Student: The target is a heavy-metal-associated domain-containing protein from an Ignavibacteria bacterium: MTNKYKVTGMTCSHCVAMVQKTLSGIEGLESVIVTLDPPEAEIKMNHHIEISILNSILEKAGNYKLEESENSNSKECAD

The starting antibody Fv is: VH: QVQLQESGPGLVEPSGTLSLTCAVSGGSIGGGNWWTWVRQTPGTGLEWIGEIASGGLTNYNPSLKSRVTISVDKSKNQFSLKLSSVIAADTAAYYCARSEVPFFYLDYWGQGTLVTVSS VL: DIQMTQSPSSLSASVGDRVSITCRASQNIDNKLNWYQQKPGKAPKLLINAASNLESGVPSRVSGSGSGTDFTLTISSLQSEDFATYYCQQSYSYRLTFGQGTKVEIK

Folding the sequences together gives this model.
Amino acid sequence: MTNKYKVTGMTCSHCVAMVQKTLSGIEGLESVIVTLDPPEAEIKMNHHIEISILNSILEKAGNYKLEESENSNSKECAD
Amino acid sequence: QVQLQESGPGLVEPSGTLSLTCAVSGGSIGGGNWWTWVRQTPGTGLEWIGEIASGGLTNYNPSLKSRVTISVDKSKNQFSLKLSSVIAADTAAYYCARSEVPFFYLDYWGQGTLVTVSS
Amino acid sequence: DIQMTQSPSSLSASVGDRVSITCRASQNIDNKLNWYQQKPGKAPKLLINAASNLESGVPSRVSGSGSGTDFTLTISSLQSEDFATYYCQQSYSYRLTFGQGTKVEIK
Repeated sequence: MTNKYKVTGMTCSHCVAMVQKTLSGIEGLESVIVTLDPPEAEIKMNHHIEISILNSILEKAGNYKLEESENSNSKECAD
Repeated sequence: QVQLQESGPGLVEPSGTLSLTCAVSGGSIGGGNWWTWVRQTPGTGLEWIGEIASGGLTNYNPSLKSRVTISVDKSKNQFSLKLSSVIAADTAAYYCARSEVPFFYLDYWGQGTLVTVSS
Repeated sequence: DIQMTQSPSSLSASVGDRVSITCRASQNIDNKLNWYQQKPGKAPKLLINAASNLESGVPSRVSGSGSGTDFTLTISSLQSEDFATYYCQQSYSYRLTFGQGTKVEIK
């Protein structure tokens, strides 16, 4: 299952690498792709992990936060 | 209260392999934490060796990377260090430690164990 | 590789003294500077993270300041339990490095 999140707090490539390494260490995440422009994280999960859990870990790495994106995976939207 | 305890042989022959295990108690090795090895000598001081995430992803000190393997065994709630081709300069106190995210400060430490490389 | 240089290498002080230890990074590390205390035969103990955030249980006489390249650990009124070696550590780069340590001894 693949989810896309808006990422706040990233200002440079060092920030992108830190967010990517931090998320990639979380058990259950198969792949993590983080970009600065647009500031987003695309996460493939073995099973659903709540955004609040991801954020509790990210907050320790820096001033970073994931937010739900209105552009969720289109396969999950029936309308 | 997470507690960490190193174990392994205190004496290793030159060119052999240093092998240590860190037992984690008072908490689970799973989750988002990173499990770290650090060593200390009078000559080099504190030196970060590397770290492993509970899911197996590793980061190693570039100066040691060719000789270092860090592993996790979730069923035993342990992680381990192997350092191959050891020399006298590898004689040190070895500590295991924990961080909540990679490349971070270390909030819990083991007691340390002295490993001597001697013929 | 980010080199961390502490000053002084050692100091002698009496109970009640104010002591300051400096740590200089070879490049900007923002506030990613941590301080540890180590007593003989023991593992380092984290005192301060992010330059100035005290860890739980650390007495308020201990403080940290600085950003960028220059950082200071201050003990405002030295106590007998403060005689130890202090290490700074940067957590900015993808290879953690420590200062060489500052030994605080009783005068």

Tutor: Every structure and binding change here is a computed prediction, with nothing measured at the bench.

Student: Numbering sequentially along each chain, is VL K32L an upgrade over the starting design?

Tutor: No, it's a predicted downgrade. The mutation replaces a positive charge in CDR-L1 with a hydrophobic side chain. Neither version docks reliably, so no contact can explain the drop. The starting design remains the incumbent.

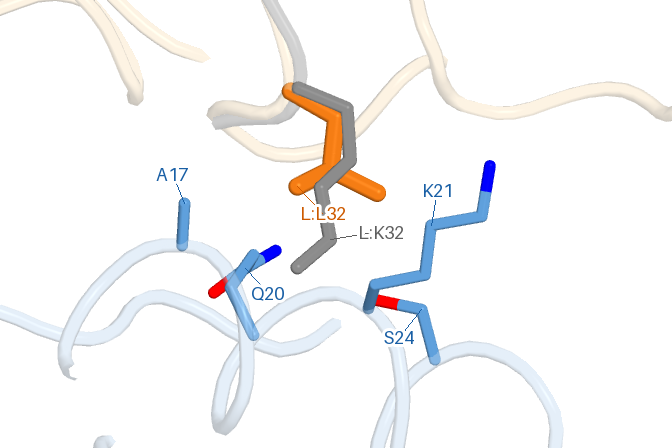
VL K32L near target A17, Q20, K21 and S24, with the old binder overlaid on the new pose, the old side chain gray, the new one orange and target residues blue. The close-ups each come from a single predicted structure, whose polar contacts are dashed; a bond that most other predictions lack is treated as absent in the text.

Student: Suppose I'm deciding whether to order VH A53Y/S54N. Does it bind better or worse than the incumbent?

Tutor: Worse; predicted binding drops. Both mutations enlarge CDR-H2 side chains, but the placement on the target is still uncertain, so the cause is unclear. Neither is kept.

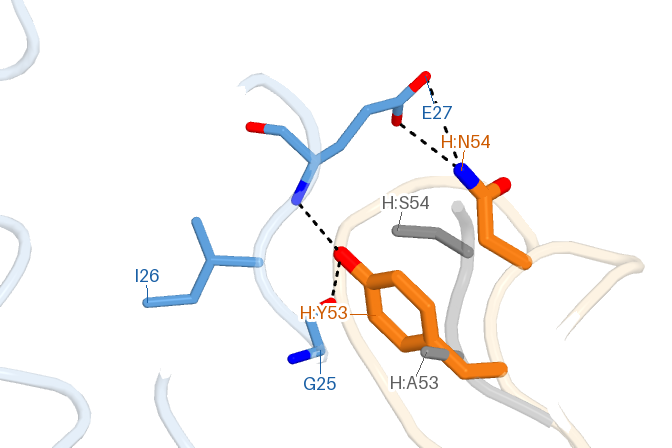
VH A53Y/S54N with target G25, I26 and E27.

Student: Does VH G31S/VL Y94E disrupt association with the target?

Tutor: No, association is predicted to improve, and a credible pose emerges. VL E94 in CDR-L3 forms a salt bridge with K21 on a target helix, a charge pairing that tyrosine cannot offer. VH S31 in CDR-H1 has no consistent target contact. The bridge is a plausible reason, though the mutations arrive together. Both carry forward.

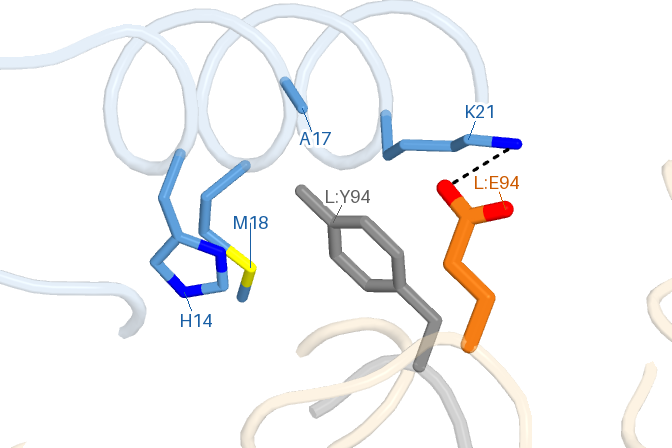
VL Y94E with target H14, A17, M18 and K21.

Student: Would VH A53V/VL K32N make the binder better?

Tutor: Probably not; it looks far worse in the prediction, with no dependable pose. In the incumbent, VH A53 rests against target G25, and VL K32 grazes target A61. Glycine lets a partner come very close to the helix backbone, so branched valine may crowd that spot. The lysine's loss could also matter. The incumbent stays.

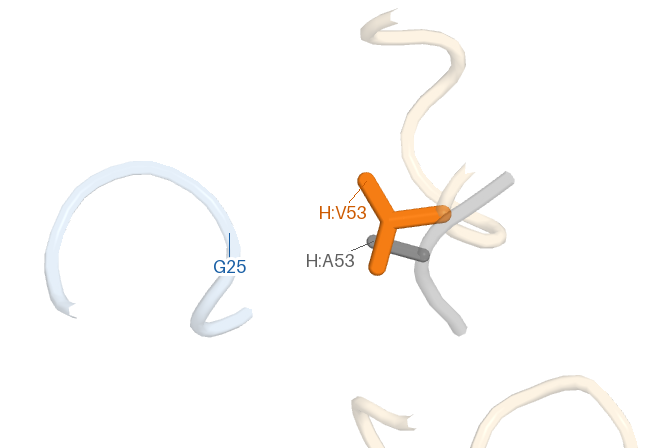
VH A53V with target G25.

Student: Is VH G55Y/E100M an upgrade over the incumbent?

Tutor: No, it's a large predicted downgrade, and the docking becomes uncertain. VH G55 in CDR-H2 sits at the edge of target G25 and E27, where a tyrosine ring may not fit. VH E100 in CDR-H3 lies against target K60, and methionine removes a negative charge beside that lysine. Either could be responsible, and both are dropped.

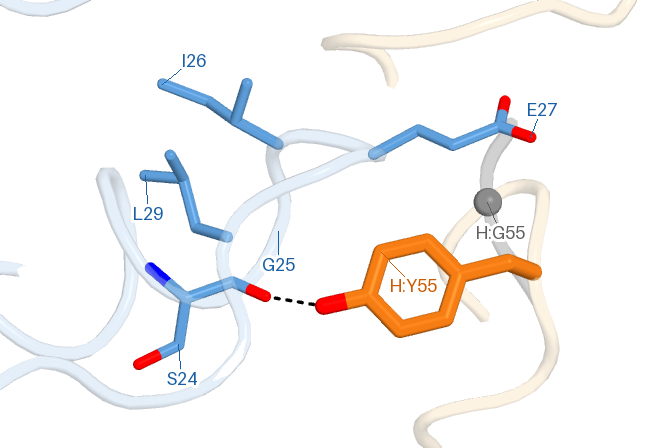
VH G55Y with target S24, G25, I26, E27 and L29.

Student: What about ordering VH G55A/L57M? Does it bind better or worse?

Tutor: Neither, it's predicted to be about the same. VH A55 now leans on target E27, which glycine only brushed, and VH M57 covers target S24 just as leucine did. A small addition and a similar hydrophobic side chain seem tolerated, but the incumbent is unchanged.

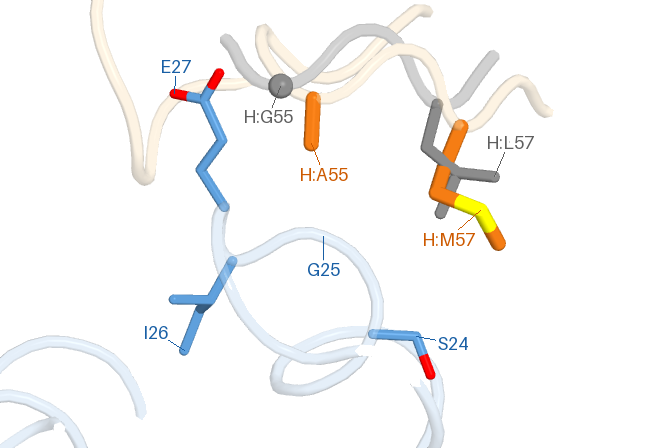
VH G55A/L57M with target S24, G25, I26 and E27.

Student: Does VH V101I/F104E disrupt association?

Tutor: Yes, the model has it severely disrupted, with no clear binding mode left. Both positions are in CDR-H3. VH V101 nestles among target T22, K60 and A61, spanning two helical stretches, while VH F104 skims target K60 and A61. Isoleucine may overfill its site, or glutamate may be costly to bury in place of an aromatic ring. Neither is retained.

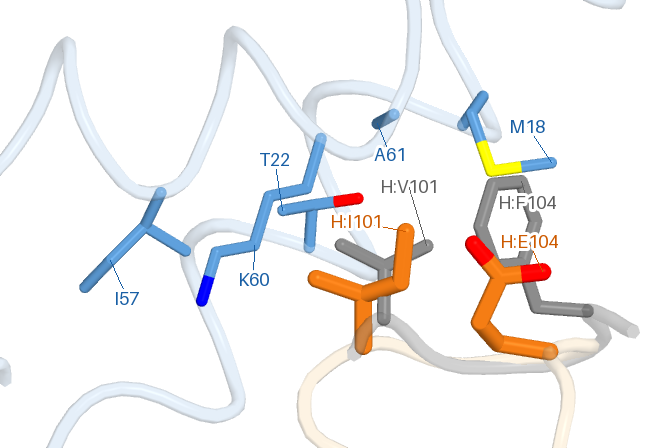
VH V101I/F104E with target M18, T22, I57, K60 and A61.

Student: Would VH G32W/G55S make the binder better?

Tutor: Probably, yes; predicted binding improves. VH G32 in CDR-H1 had no lasting contact, whereas tryptophan reaches target I57, plausibly burying hydrophobic surface. VH S55 settles against target E27, much as alanine did. That makes the tryptophan the likelier contributor, though it isn't tested alone. This pair joins the incumbent.

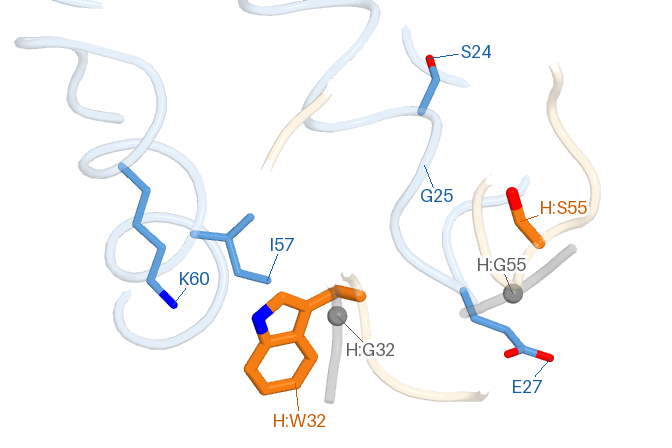
VH G32W/G55S with target S24, G25, E27, I57 and K60.

Student: Is VH N59Y/VL E94W an upgrade?

Tutor: No, it's a steep downgrade in the prediction, and the pose is no longer trustworthy. In the incumbent, VH N59 in CDR-H2 hydrogen-bonds to target K21, while VL E94 now only brushes target A17 and K21. Two bulky aromatics may crowd that lysine while removing a nearby negative charge. The incumbent stands.

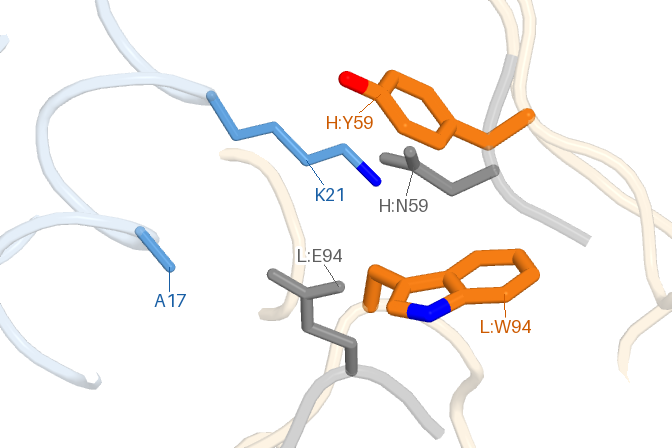
VH N59Y/VL E94W with target A17 and K21.

Student: If I order VH P102V/F104E, should I expect better or worse binding?

Tutor: Worse; predicted binding drops sharply, without a settled pose. VH P102 sits against target K21 and T22, and its ring probably helps shape CDR-H3. VH F104 has only a glancing contact with target K60. F104E has now appeared in two large losses, which makes it suspect, but each time another mutation accompanies it. Both are left behind.

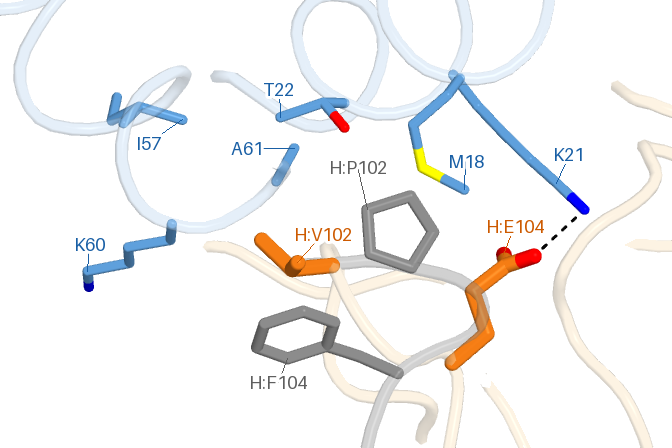
VH P102V/F104E with target M18, K21, T22, I57, K60 and A61.

Student: Does VH W34L/VL R95L disrupt association?

Tutor: No, the model says association is promoted, and the binder shifts position. In CDR-H1, VH W34 lay on target G25, whereas leucine lies along target K21. VH E51 gains packing and a salt bridge with that lysine, and VH N33 forms a backbone-to-backbone hydrogen bond with target G25.

In exchange, VH K74 loses its salt bridge to target E27, VH A53 leaves target G25, and VH E100 leaves target K60. VL position 95 has no stable target contact with either side chain. Removing the large ring may allow this new seating, though R95L could help indirectly. Both mutations carry forward.

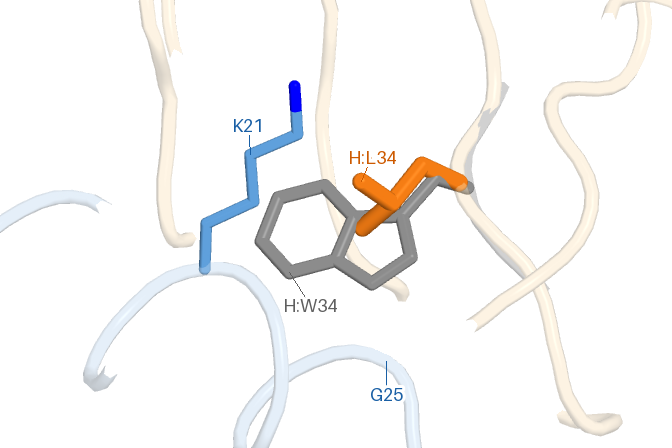
VH W34L with target K21 and G25, the old binder overlaid on the new pose.

Student: Would VH L34W/L57S make the binder better?

Tutor: Probably not; it's predicted to be worse. The pose moves again, with VH W34 and A53 back on target G25. The VH N33 backbone bond and the VH E51 contacts with target K21 disappear, supporting the idea that position 34 governs the seating. Meanwhile, VH L57 covered target Q20 and S24, but serine only just reaches S24.

New contacts from VH W32 to target I53 and from VH S55 to the target S24 backbone apparently don't compensate. The incumbent keeps both leucines.

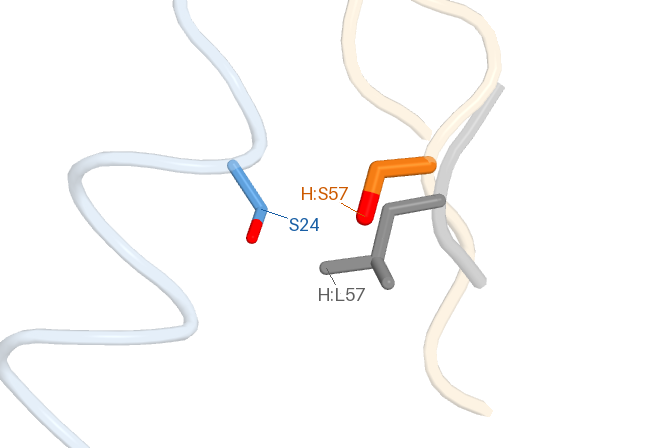
VH L57S with target S24, the old binder overlaid on the new pose.

Student: Is VH N59I/F103L an upgrade over the incumbent?

Tutor: Yes, it's a predicted upgrade. VH N59 was by now only grazing target K21, and isoleucine fits against it. Lysine has a long hydrocarbon stem, which can suit an aliphatic neighbor. VH L103 maintains phenylalanine's contact with target K60. Elsewhere, VH V101 gains contact with target T22, and VH E51 loses its packing against target K21. The credit can't be divided, and both mutations are kept.

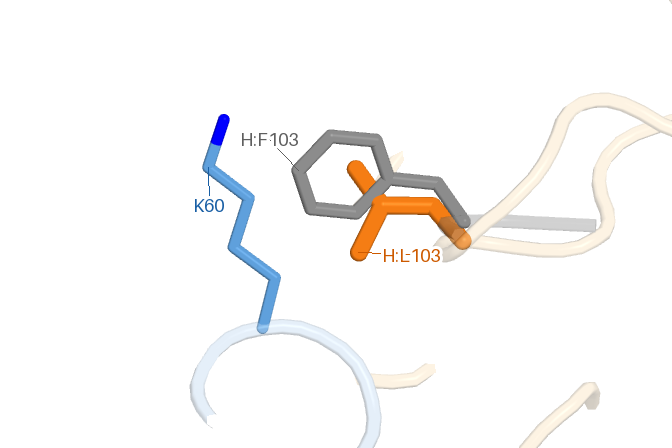
VH F103L with target K60.

Student: Before I order VL S93A/L95M, does it bind better or worse?

Tutor: Worse; modelled binding falls. VL A93 keeps serine's light contacts with target M18 and K21 and adds one with target H14, while VL M95 loses leucine's faint touch on H14. The larger change is between them: VL E94 loses its hydrogen bond to target H14 and its packing on H14 and M18. The flanking residues may help position that glutamate. The incumbent holds.

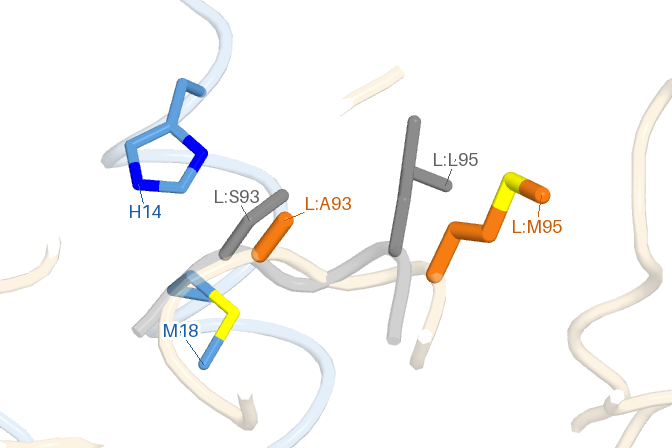
VL S93A/L95M with target H14 and M18.

Student: Does VH S54A disrupt association?

Tutor: No, association is predicted to be promoted, so the mutation is kept. It removes a hydroxyl from CDR-H2 and is the only change, so the gain belongs to it. Yet neither serine nor alanine steadily touches the target, and the contacts don't explain the result.

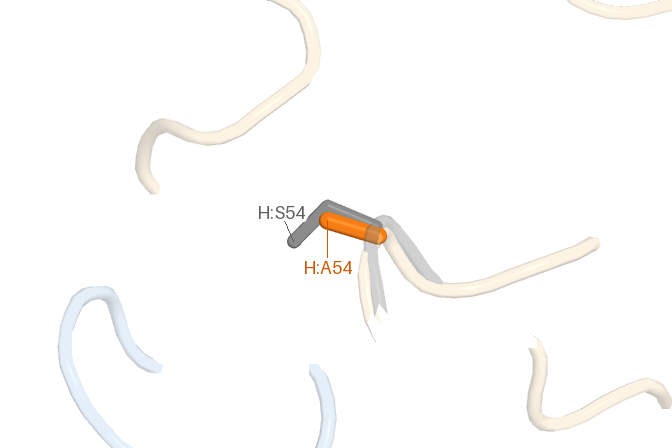
VH S54A, with no target residue close enough to be drawn.

Student: Which design comes out best overall?

Tutor: That last variant, which has a confidently modelled interface and is predicted to bind far better than the start. It carries VH G31S/G32W/W34L/S54A/G55S/N59I/F103L and VL Y94E/R95L.

Its sequence is: VH: QVQLQESGPGLVEPSGTLSLTCAVSGGSIGSWNLWTWVRQTPGTGLEWIGEIAASGLTIYNPSLKSRVTISVDKSKNQFSLKLSSVIAADTAAYYCARSEVPLFYLDYWGQGTLVTVSS VL: DIQMTQSPSSLSASVGDRVSITCRASQNIDNKLNWYQQKPGKAPKLLINAASNLESGVPSRVSGSGSGTDFTLTISSLQSEDFATYYCQQSYSELLTFGQGTKVEIK

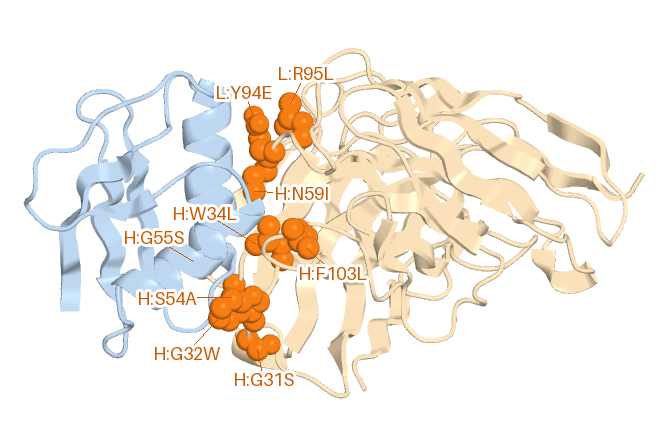
The whole final complex, with the target pale blue, the binder pale orange and side chains that differ from the start as orange spheres.

Student: So what does this target want from a binder?

Tutor: The predictions favor surrounding target K21 with mixed chemistry: an acidic VH E51 for its charge, and aliphatic VH L34 and I59 alongside it. VL E94 hydrogen-bonds to target K21 through its backbone, also bonds to target H14, and packs against target H14, A17 and M18.

Across the helices, they favor a hydrophobic CDR-H3. VH V101 meets target T22 and G25, and VH F104 covers target M18, K21 and T22. VH P102 contacts target I57, K60 and A61, while VH L103 rests on target K60, whose backbone accepts a hydrogen bond from VL K32.

Around the end of the K21 helix, the favored arrangement has a large aromatic VH W32 on target I26 and I57, and the VH N33 backbone bonded to target G25. A small VH A53 sits on target S24, with a longer hydrophobic VH L57 over target Q20 and S24. Alanine is preferred to serine at VH 54.

The predictions discourage larger side chains at VH 53, tyrosine at VH 55 or 59, tryptophan at VH 34 or VL 94, and glutamate at VH 104. They also discourage replacing VL K32 or disturbing the neighbors of VL E94. Most of these warnings come from paired mutations, so they are firmer for the combinations than for any single residue.